Minibinder design against bacterial lumazine synthase

This site on 6,7-dimethyl-8-ribityllumazine synthase mixes exposed aromatic and aliphatic side chains with charged ones. An 88-residue helical minibinder has to cover the nonpolar patches while accommodating the charges between them. All structures and effects on binding here are computational predictions, and none is measured.

Target sequence: MRLAIVASRFNEALASKLLERAQAEARKHGAEAIIVSVPGALEIPVVLQWLAQSGRYDALVALGAVIRGETYHFEVVANESARGVMDVALESGLPIANGILTTEDEAQAEARLEKGAEAVRVALEMAKLRHRLHEER

Starting binder: SERERYEERMDAFLDALEEEMRRTKSPRAFRALKRYYEEVGYYLLDVMEEAEERGDEEEFRRARDEFESLMERAAELIELLKRLRELQ

The predicted pose of the binder on its target:
Amino acid sequence: MRLAIVASRFNEALASKLLERAQAEARKHGAEAIIVSVPGALEIPVVLQWLAQSGRYDALVALGAVIRGETYHFEVVANESARGVMDVALESGLPIANGILTTEDEAQAEARLEKGAEAVRVALEMAKLRHRLHEER
Amino acid sequence: SERERYEERMDAFLDALEEEMRRTKSPRAFRALKRYYEEVGYYLLDVMEEAEERGDEEEFRRARDEFESLMERAAELIELLKRLRELQ
Repeated sequence: MRLAIVASRFNEALASKLLERAQAEARKHGAEAIIVSVPGALEIPVVLQWLAQSGRYDALVALGAVIRGETYHFEVVANESARGVMDVALESGLPIANGILTTEDEAQAEARLEKGAEAVRVALEMAKLRHRLHEER
Repeated sequence: SERERYEERMDAFLDALEEEMRRTKSPRAFRALKRYYEEVGYYLLDVMEEAEERGDEEEFRRARDEFESLMERAAELIELLKRLRELQ
């Protein structure tokens, strides 16, 4: 099972912890995961689109932290990043798990770092479902 | 003019994004990025110009530093997209 993780660097300390949780979960399931780093959450969907078009991965994972007190144009970044992830998933038909944290402050994000591992679990589950559906055709 | 020099850098990035949009099936994400960078970039240039007119050196430097950071982010994204294309 091959994954690509697109991870935002914004708020590097939180981003690192979120990514560590996702990488640990991928190892736990024996999944090969490559990491693509981007400056912020708005850059995630365009990179996901390139990775989805490559045909090299069974699923993708988006990781990042969008924090109201620290993000220019918080509403635009939060809404457009989430919309972009969904658009790529629907367009490509590839499973893409959204692990982007959108919170009011850093404490809320710190409390939700498990979302990184959860996103990987969702991605793997959806990849397996997609494989089973292909076999039934 | 100095503002014109900053605007040329911004326009070069927006043009590069537009080129990447032509290569994609789903240009919506690129349009959102373009809109965001354009709005934030020109806002920062307006702040710089107004601060300069007032002699507010601290506000000018802060806005300039933010603009440079935005352009650094833009350059990183373009280089990443080029590398991804080359790995095909």

Each trial mutates the parent sequence, the best binder so far, and is compared with it.

Trial 1. Arg28→Trp/Ala32→Phe/Gln88→Val replaces residues touching the target's Arg83, Glu80 and Trp50, respectively. Introducing these mutations sharply lowers predicted affinity, and the parent stays. The binder has no reliable placement, so the cause cannot be traced to any one mutation.

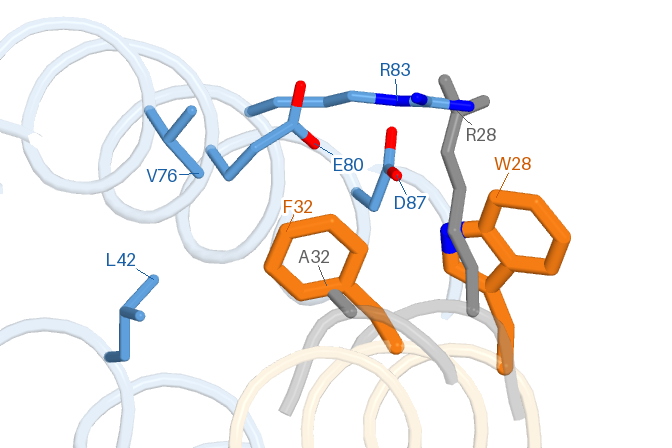
Arg28→Trp/Ala32→Phe near target Glu80, Arg83 and Asp87, with old side chains gray, new ones orange and target residues blue. These views use one predicted model apiece and draw its polar contacts as dashes; the discussion ignores those that don't recur across predictions.

Trial 2. The binder is changed by Lys25→Glu, at a loop residue that grazes the target's Gln49 and Glu91. No net effect on binding is predicted, and the parent stays. Glutamate is just as loosely engaged, which probably explains why reversing the charge matters little.

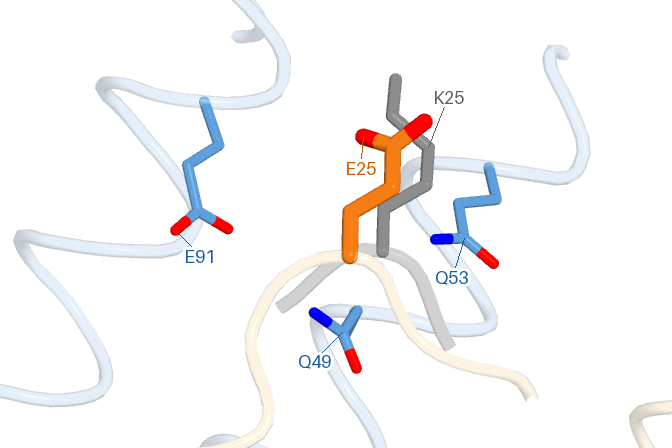
Lys25→Glu near target Gln49, Gln53 and Glu91.

Trial 3. Leu80→Phe alters a third-helix residue resting on the target's Val36 and Val47. Predicted binding shows a loss, so leucine stays. The ring keeps both contacts and reaches target Trp50, as does binder Phe30. These additions do not explain the loss, though the ring may fit less comfortably.

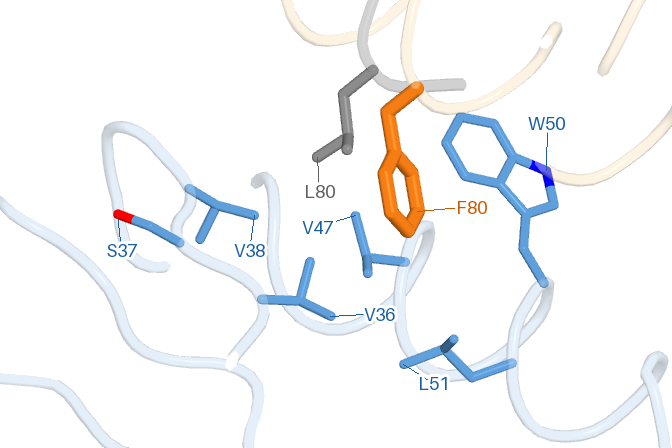
Leu80→Phe among target Val36, Val47 and Trp50.

Trial 4. Ala29→Leu enlarges a second-helix residue that only brushes the target's Pro45 and Val46. It makes computed binding no different and is dropped. Leucine settles against Pro45, but the binder's Phe30 loses target Val46 and its Tyr36 loses target His73, so gains and losses may cancel.

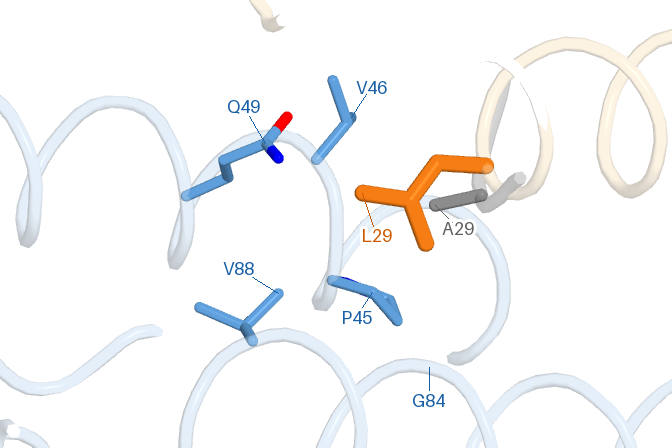
Ala29→Leu beside target Pro45, Val46 and Gln49.

Trial 5. Ser26→Asp changes a loop residue whose backbone hydrogen-bonds to the target's Glu91. The mutation raises predicted affinity, giving a new parent. The backbone bond moves to target Gln49, and binder Arg28 leaves the like-charged target Arg83 for Asp87. Binder Tyr36 also bonds to the backbone of target Tyr72. The benefit may come from this rearrangement more than from aspartate itself.

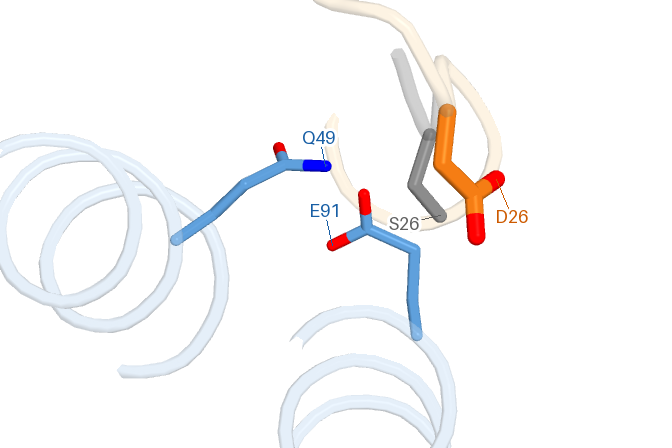
Ser26→Asp near target Gln49 and Glu91.

Trial 6. The binder is changed by Phe30→Ile/Tyr43→Leu, removing second-helix rings that lie against the target's Val46 and Tyr72, respectively. Severe impairment is predicted, and the parent stays. The binder shifts, with Ile30 scarcely reaching Val46 and Leu43 meeting target His73 instead of Tyr72. Either ring, or both, may help seat the helix.

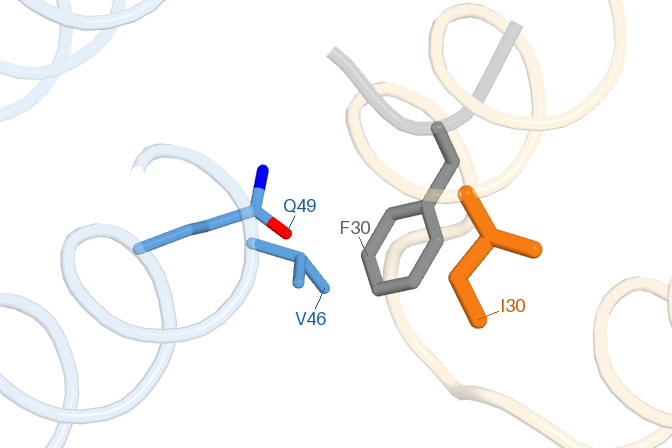
Phe30→Ile near target Val46 and Gln49.

Trial 7. Tyr36→Gln/Val40→Ile/Arg73→Phe spans two helices. Tyr36 touches the target's Leu42, His73, Val77 and Tyr72 backbone, Val40 touches its Tyr72, and Arg73 meets its Pro39 and forms a salt bridge with Glu43. The computed result is a gain in binding, and this variant becomes the parent. Gln36 hydrogen-bonds to target Glu80, Ile40 covers His73 and Val76, and Phe73 lies against Phe10, Pro39, Gly40 and Glu43. Broader nonpolar burial plausibly outweighs the lost salt bridge, but the contributions cannot be separated.

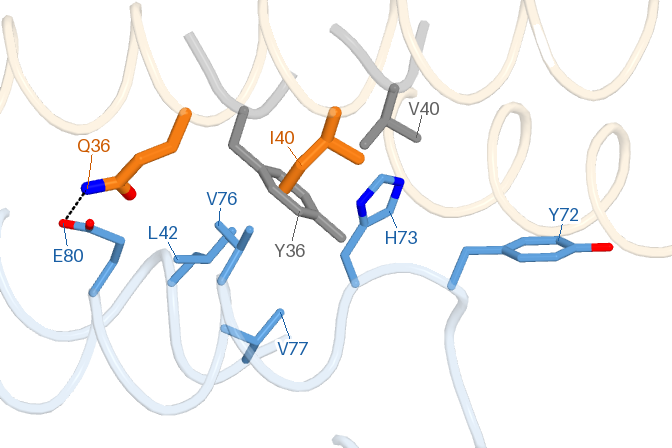
Tyr36→Gln/Val40→Ile among target Leu42, His73, Val76 and Glu80.

Trial 8. Leu84→Met replaces a third-helix residue resting on the target's Trp50. It leaves predicted binding about the same and is not kept. Methionine also reaches target Val47 and Leu51, while binder Leu87 loses its backbone bond to target Arg56, perhaps an even trade.

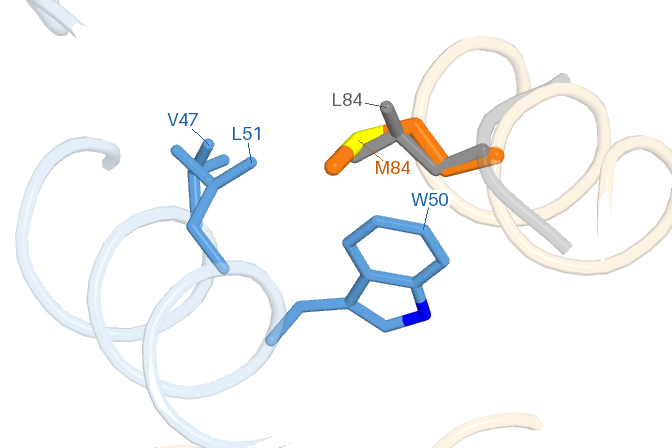
Leu84→Met beside target Val47, Trp50 and Leu51.

Trial 9. Arg28→Glu/Arg62→Gln/Leu84→Phe alters three contacts. Arg28 now forms a salt bridge with the target's Glu91, Arg62 bonds to its Gly69 backbone and touches Tyr72, and Leu84 meets its Trp50. Introducing these mutations greatly lowers predicted affinity, and the parent stays. Glu28 and Gln62 hardly reach the target, while Phe84 touches Val47 and Trp50. Putting an acid near Glu91 is one possible cause, and the bulk of Phe84 is another.

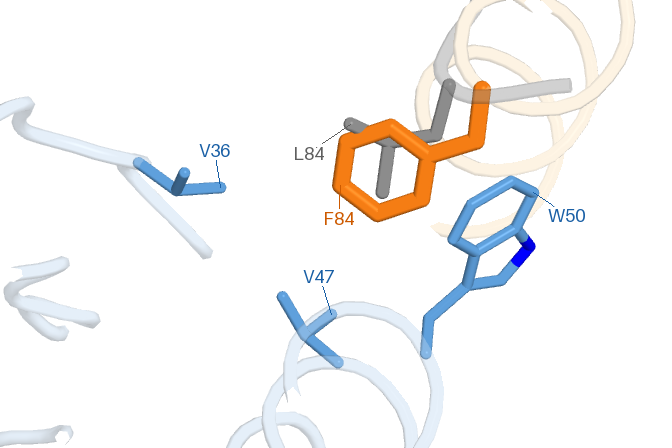
Leu84→Phe near target Val36, Val47 and Trp50.

Trial 10. The binder is changed by Glu59→Ile, at a third-helix residue on the fringe of the target's Tyr72. No net effect is predicted, and the parent stays. Isoleucine remains peripheral, probably burying too little surface to matter.

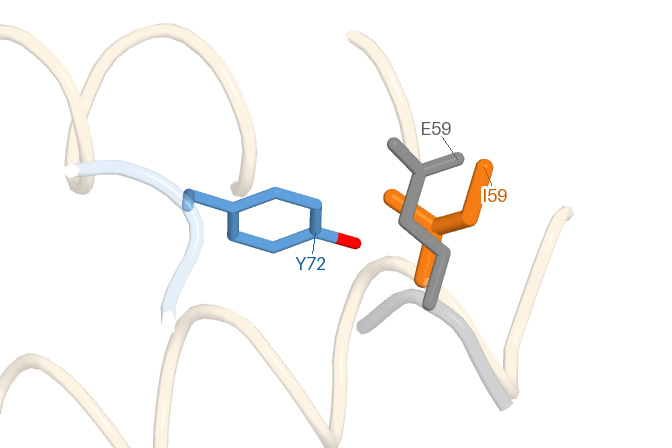
Glu59→Ile near target Tyr72.

Trial 11. Arg62→Gln is examined alone, replacing the residue that engages the target's Gly69 backbone and Tyr72. Predicted binding is on par with the parent, which stays. Glutamine keeps the Tyr72 contact without the hydrogen bond. That bond seems dispensable, pointing to the other mutations, or the combination, in trial 9.

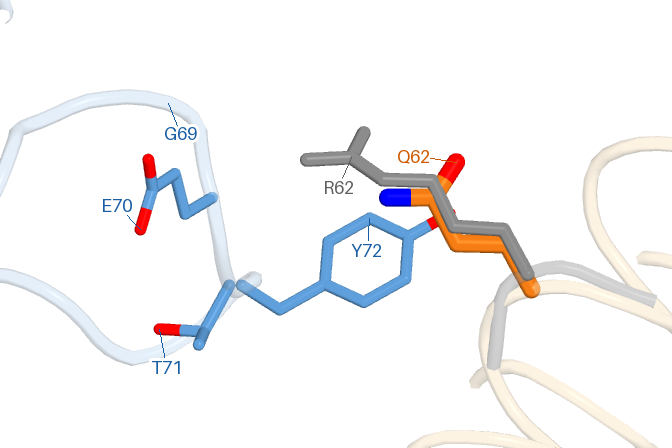
Arg62→Gln beside target Gly69 and Tyr72.

Trial 12. Arg62→Lys keeps the positive charge at the same Gly69 and Tyr72 contact. It makes computed binding no different, and arginine stays. Lysine also touches target Tyr72 without bonding to Gly69, suggesting that a long side chain suffices, charged or not.

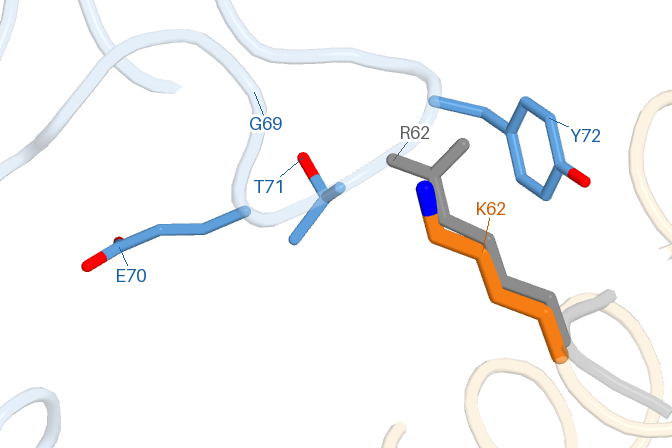
Arg62→Lys beside target Gly69 and Tyr72.

Trial 13. Arg28→Glu/Glu59→Phe replaces the salt-bridge partner of the target's Glu91 and the residue grazing its Tyr72. The pair lowers predicted affinity and is dropped. Phe59 now rests on Tyr72, but Glu28 has no lasting target contact. As in trial 9, charge repulsion is a reasonable suspect, although Arg28→Glu is never tested alone.

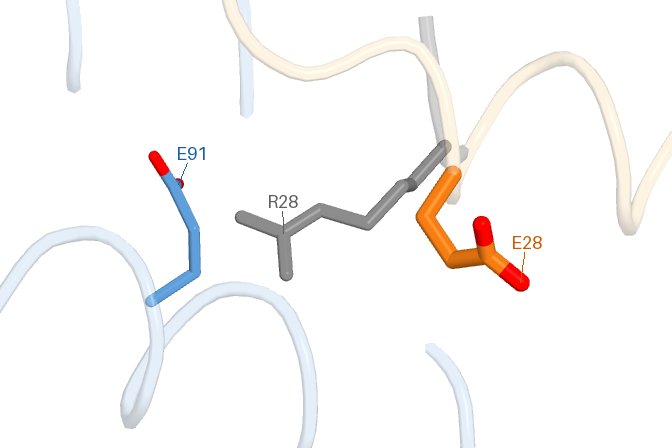
Arg28→Glu near target Glu91.

Trial 14. The binder is changed by Asp26→Ser/Leu87→Glu. Asp26 sits close to the target's like-charged Glu91, and the backbones of Asp26 and Leu87 bond to target Gln49 and Arg56, respectively. Enhanced binding is predicted, and the variant becomes the parent. Ser26 keeps the Gln49 bond and hydrogen-bonds to Glu91, which binder Arg28 releases, while Glu87 only skims Arg56. Relief of repulsion may help, though neither mutation is isolated. Given trial 5, the preference at position 26 may depend on its surroundings.

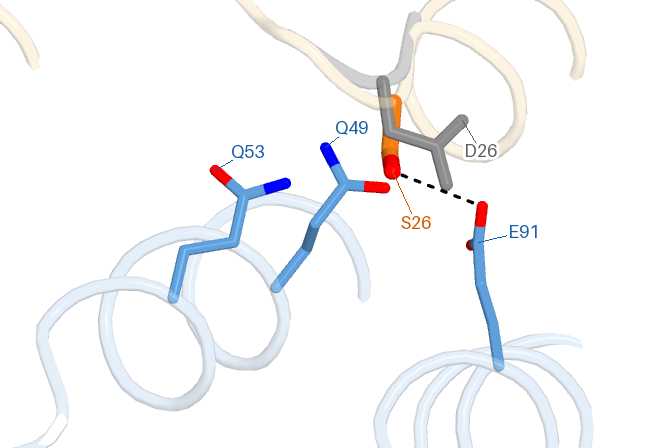
Asp26→Ser near target Gln49, Gln53 and Glu91.

Trial 15. Phe30→Thr/Phe73→Trp replaces one ring lying on the target's Val46 and another on its Phe10, Pro39 and Gly40. The computed result is a loss in binding, and the parent stays. Thr30 trades Val46 for a hydrogen bond to target Gln49, and Trp73 loses Gly40. Poorer nonpolar fit at either position could be responsible.

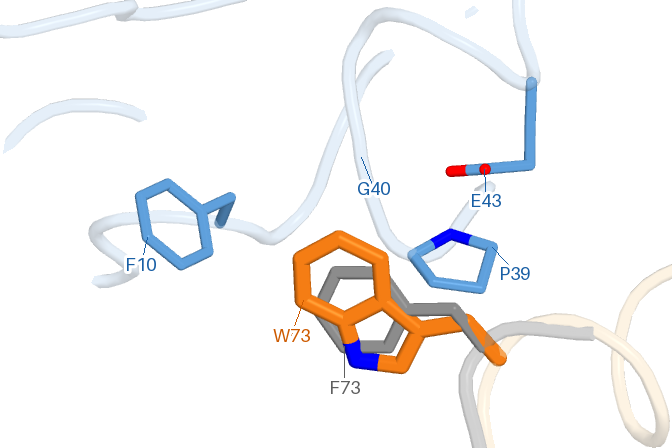
Phe73→Trp beside target Phe10, Pro39 and Gly40.

Trial 16. Ser26→Lys/Gln36→Asn/Glu66→His changes residues that hydrogen-bond to the target's Glu91, Glu80 and Tyr72 backbone, respectively. Together they make predicted binding weaker and are dropped. All three bonds disappear, although the new residues still touch those partners, and His66 also loses target Thr71. The length and bonding geometry of the old side chains probably matter, in unknown shares.

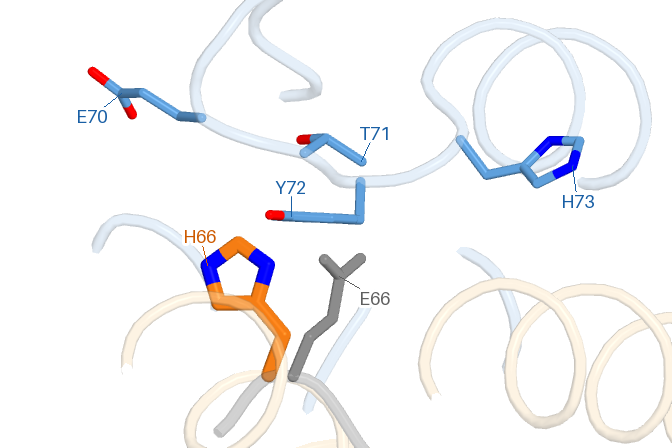
Glu66→His near target Thr71, Tyr72 and His73.

The best design is the trial 14 variant, carrying Tyr36→Gln/Val40→Ile/Arg73→Phe/Leu87→Glu, with position 26 back to serine. It is predicted to bind far better than the starting binder, through a confidently modelled interface.

Final binder: SERERYEERMDAFLDALEEEMRRTKSPRAFRALKRQYEEIGYYLLDVMEEAEERGDEEEFRRARDEFESLMEFAAELIELLKRLREEQ

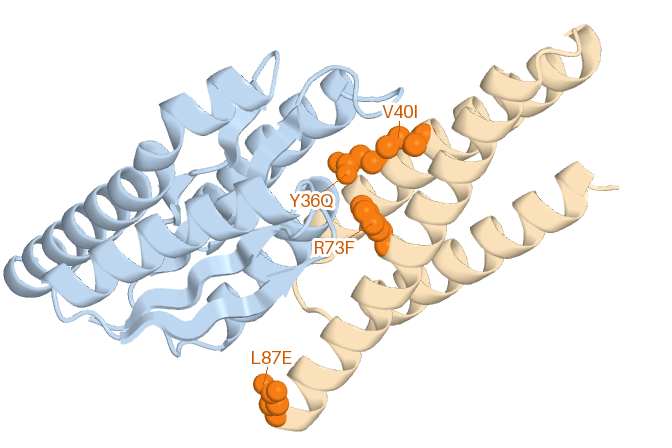
The final complex, with the target pale blue, the binder pale orange and side chains that differ from the start as orange spheres.

The predictions favor a nonpolar core with well-fitted side chains. The binder's Phe30, Leu33 and Leu77 gather around target Val46, Phe73 covers target Phe10, Pro39 and Gly40, and Ile40 meets target His73 and Val76. Binder Tyr43 and Leu44 engage target Tyr72, while Leu80 and Leu84 rest on target Val36 and Trp50.

Around that core, they favor matched polar partners: binder Ser26 for target Gln49 and Glu91, Arg28 for Asp87, Gln36 for Glu80, Tyr37 for Glu43, Glu66 for the Tyr72 backbone and Glu76 for Arg9. Binder positions 25, 29, 59, 62 and 84 tolerate the single substitutions tried.

The clearest thing to avoid is phenylalanine at binder position 80. Combined mutations also caution against an acid at 28, losing the rings at 30 and 43, tryptophan at 73, and giving up the side-chain hydrogen bonds at 26, 36 and 66. Extra contacts alone do not reliably improve predicted binding.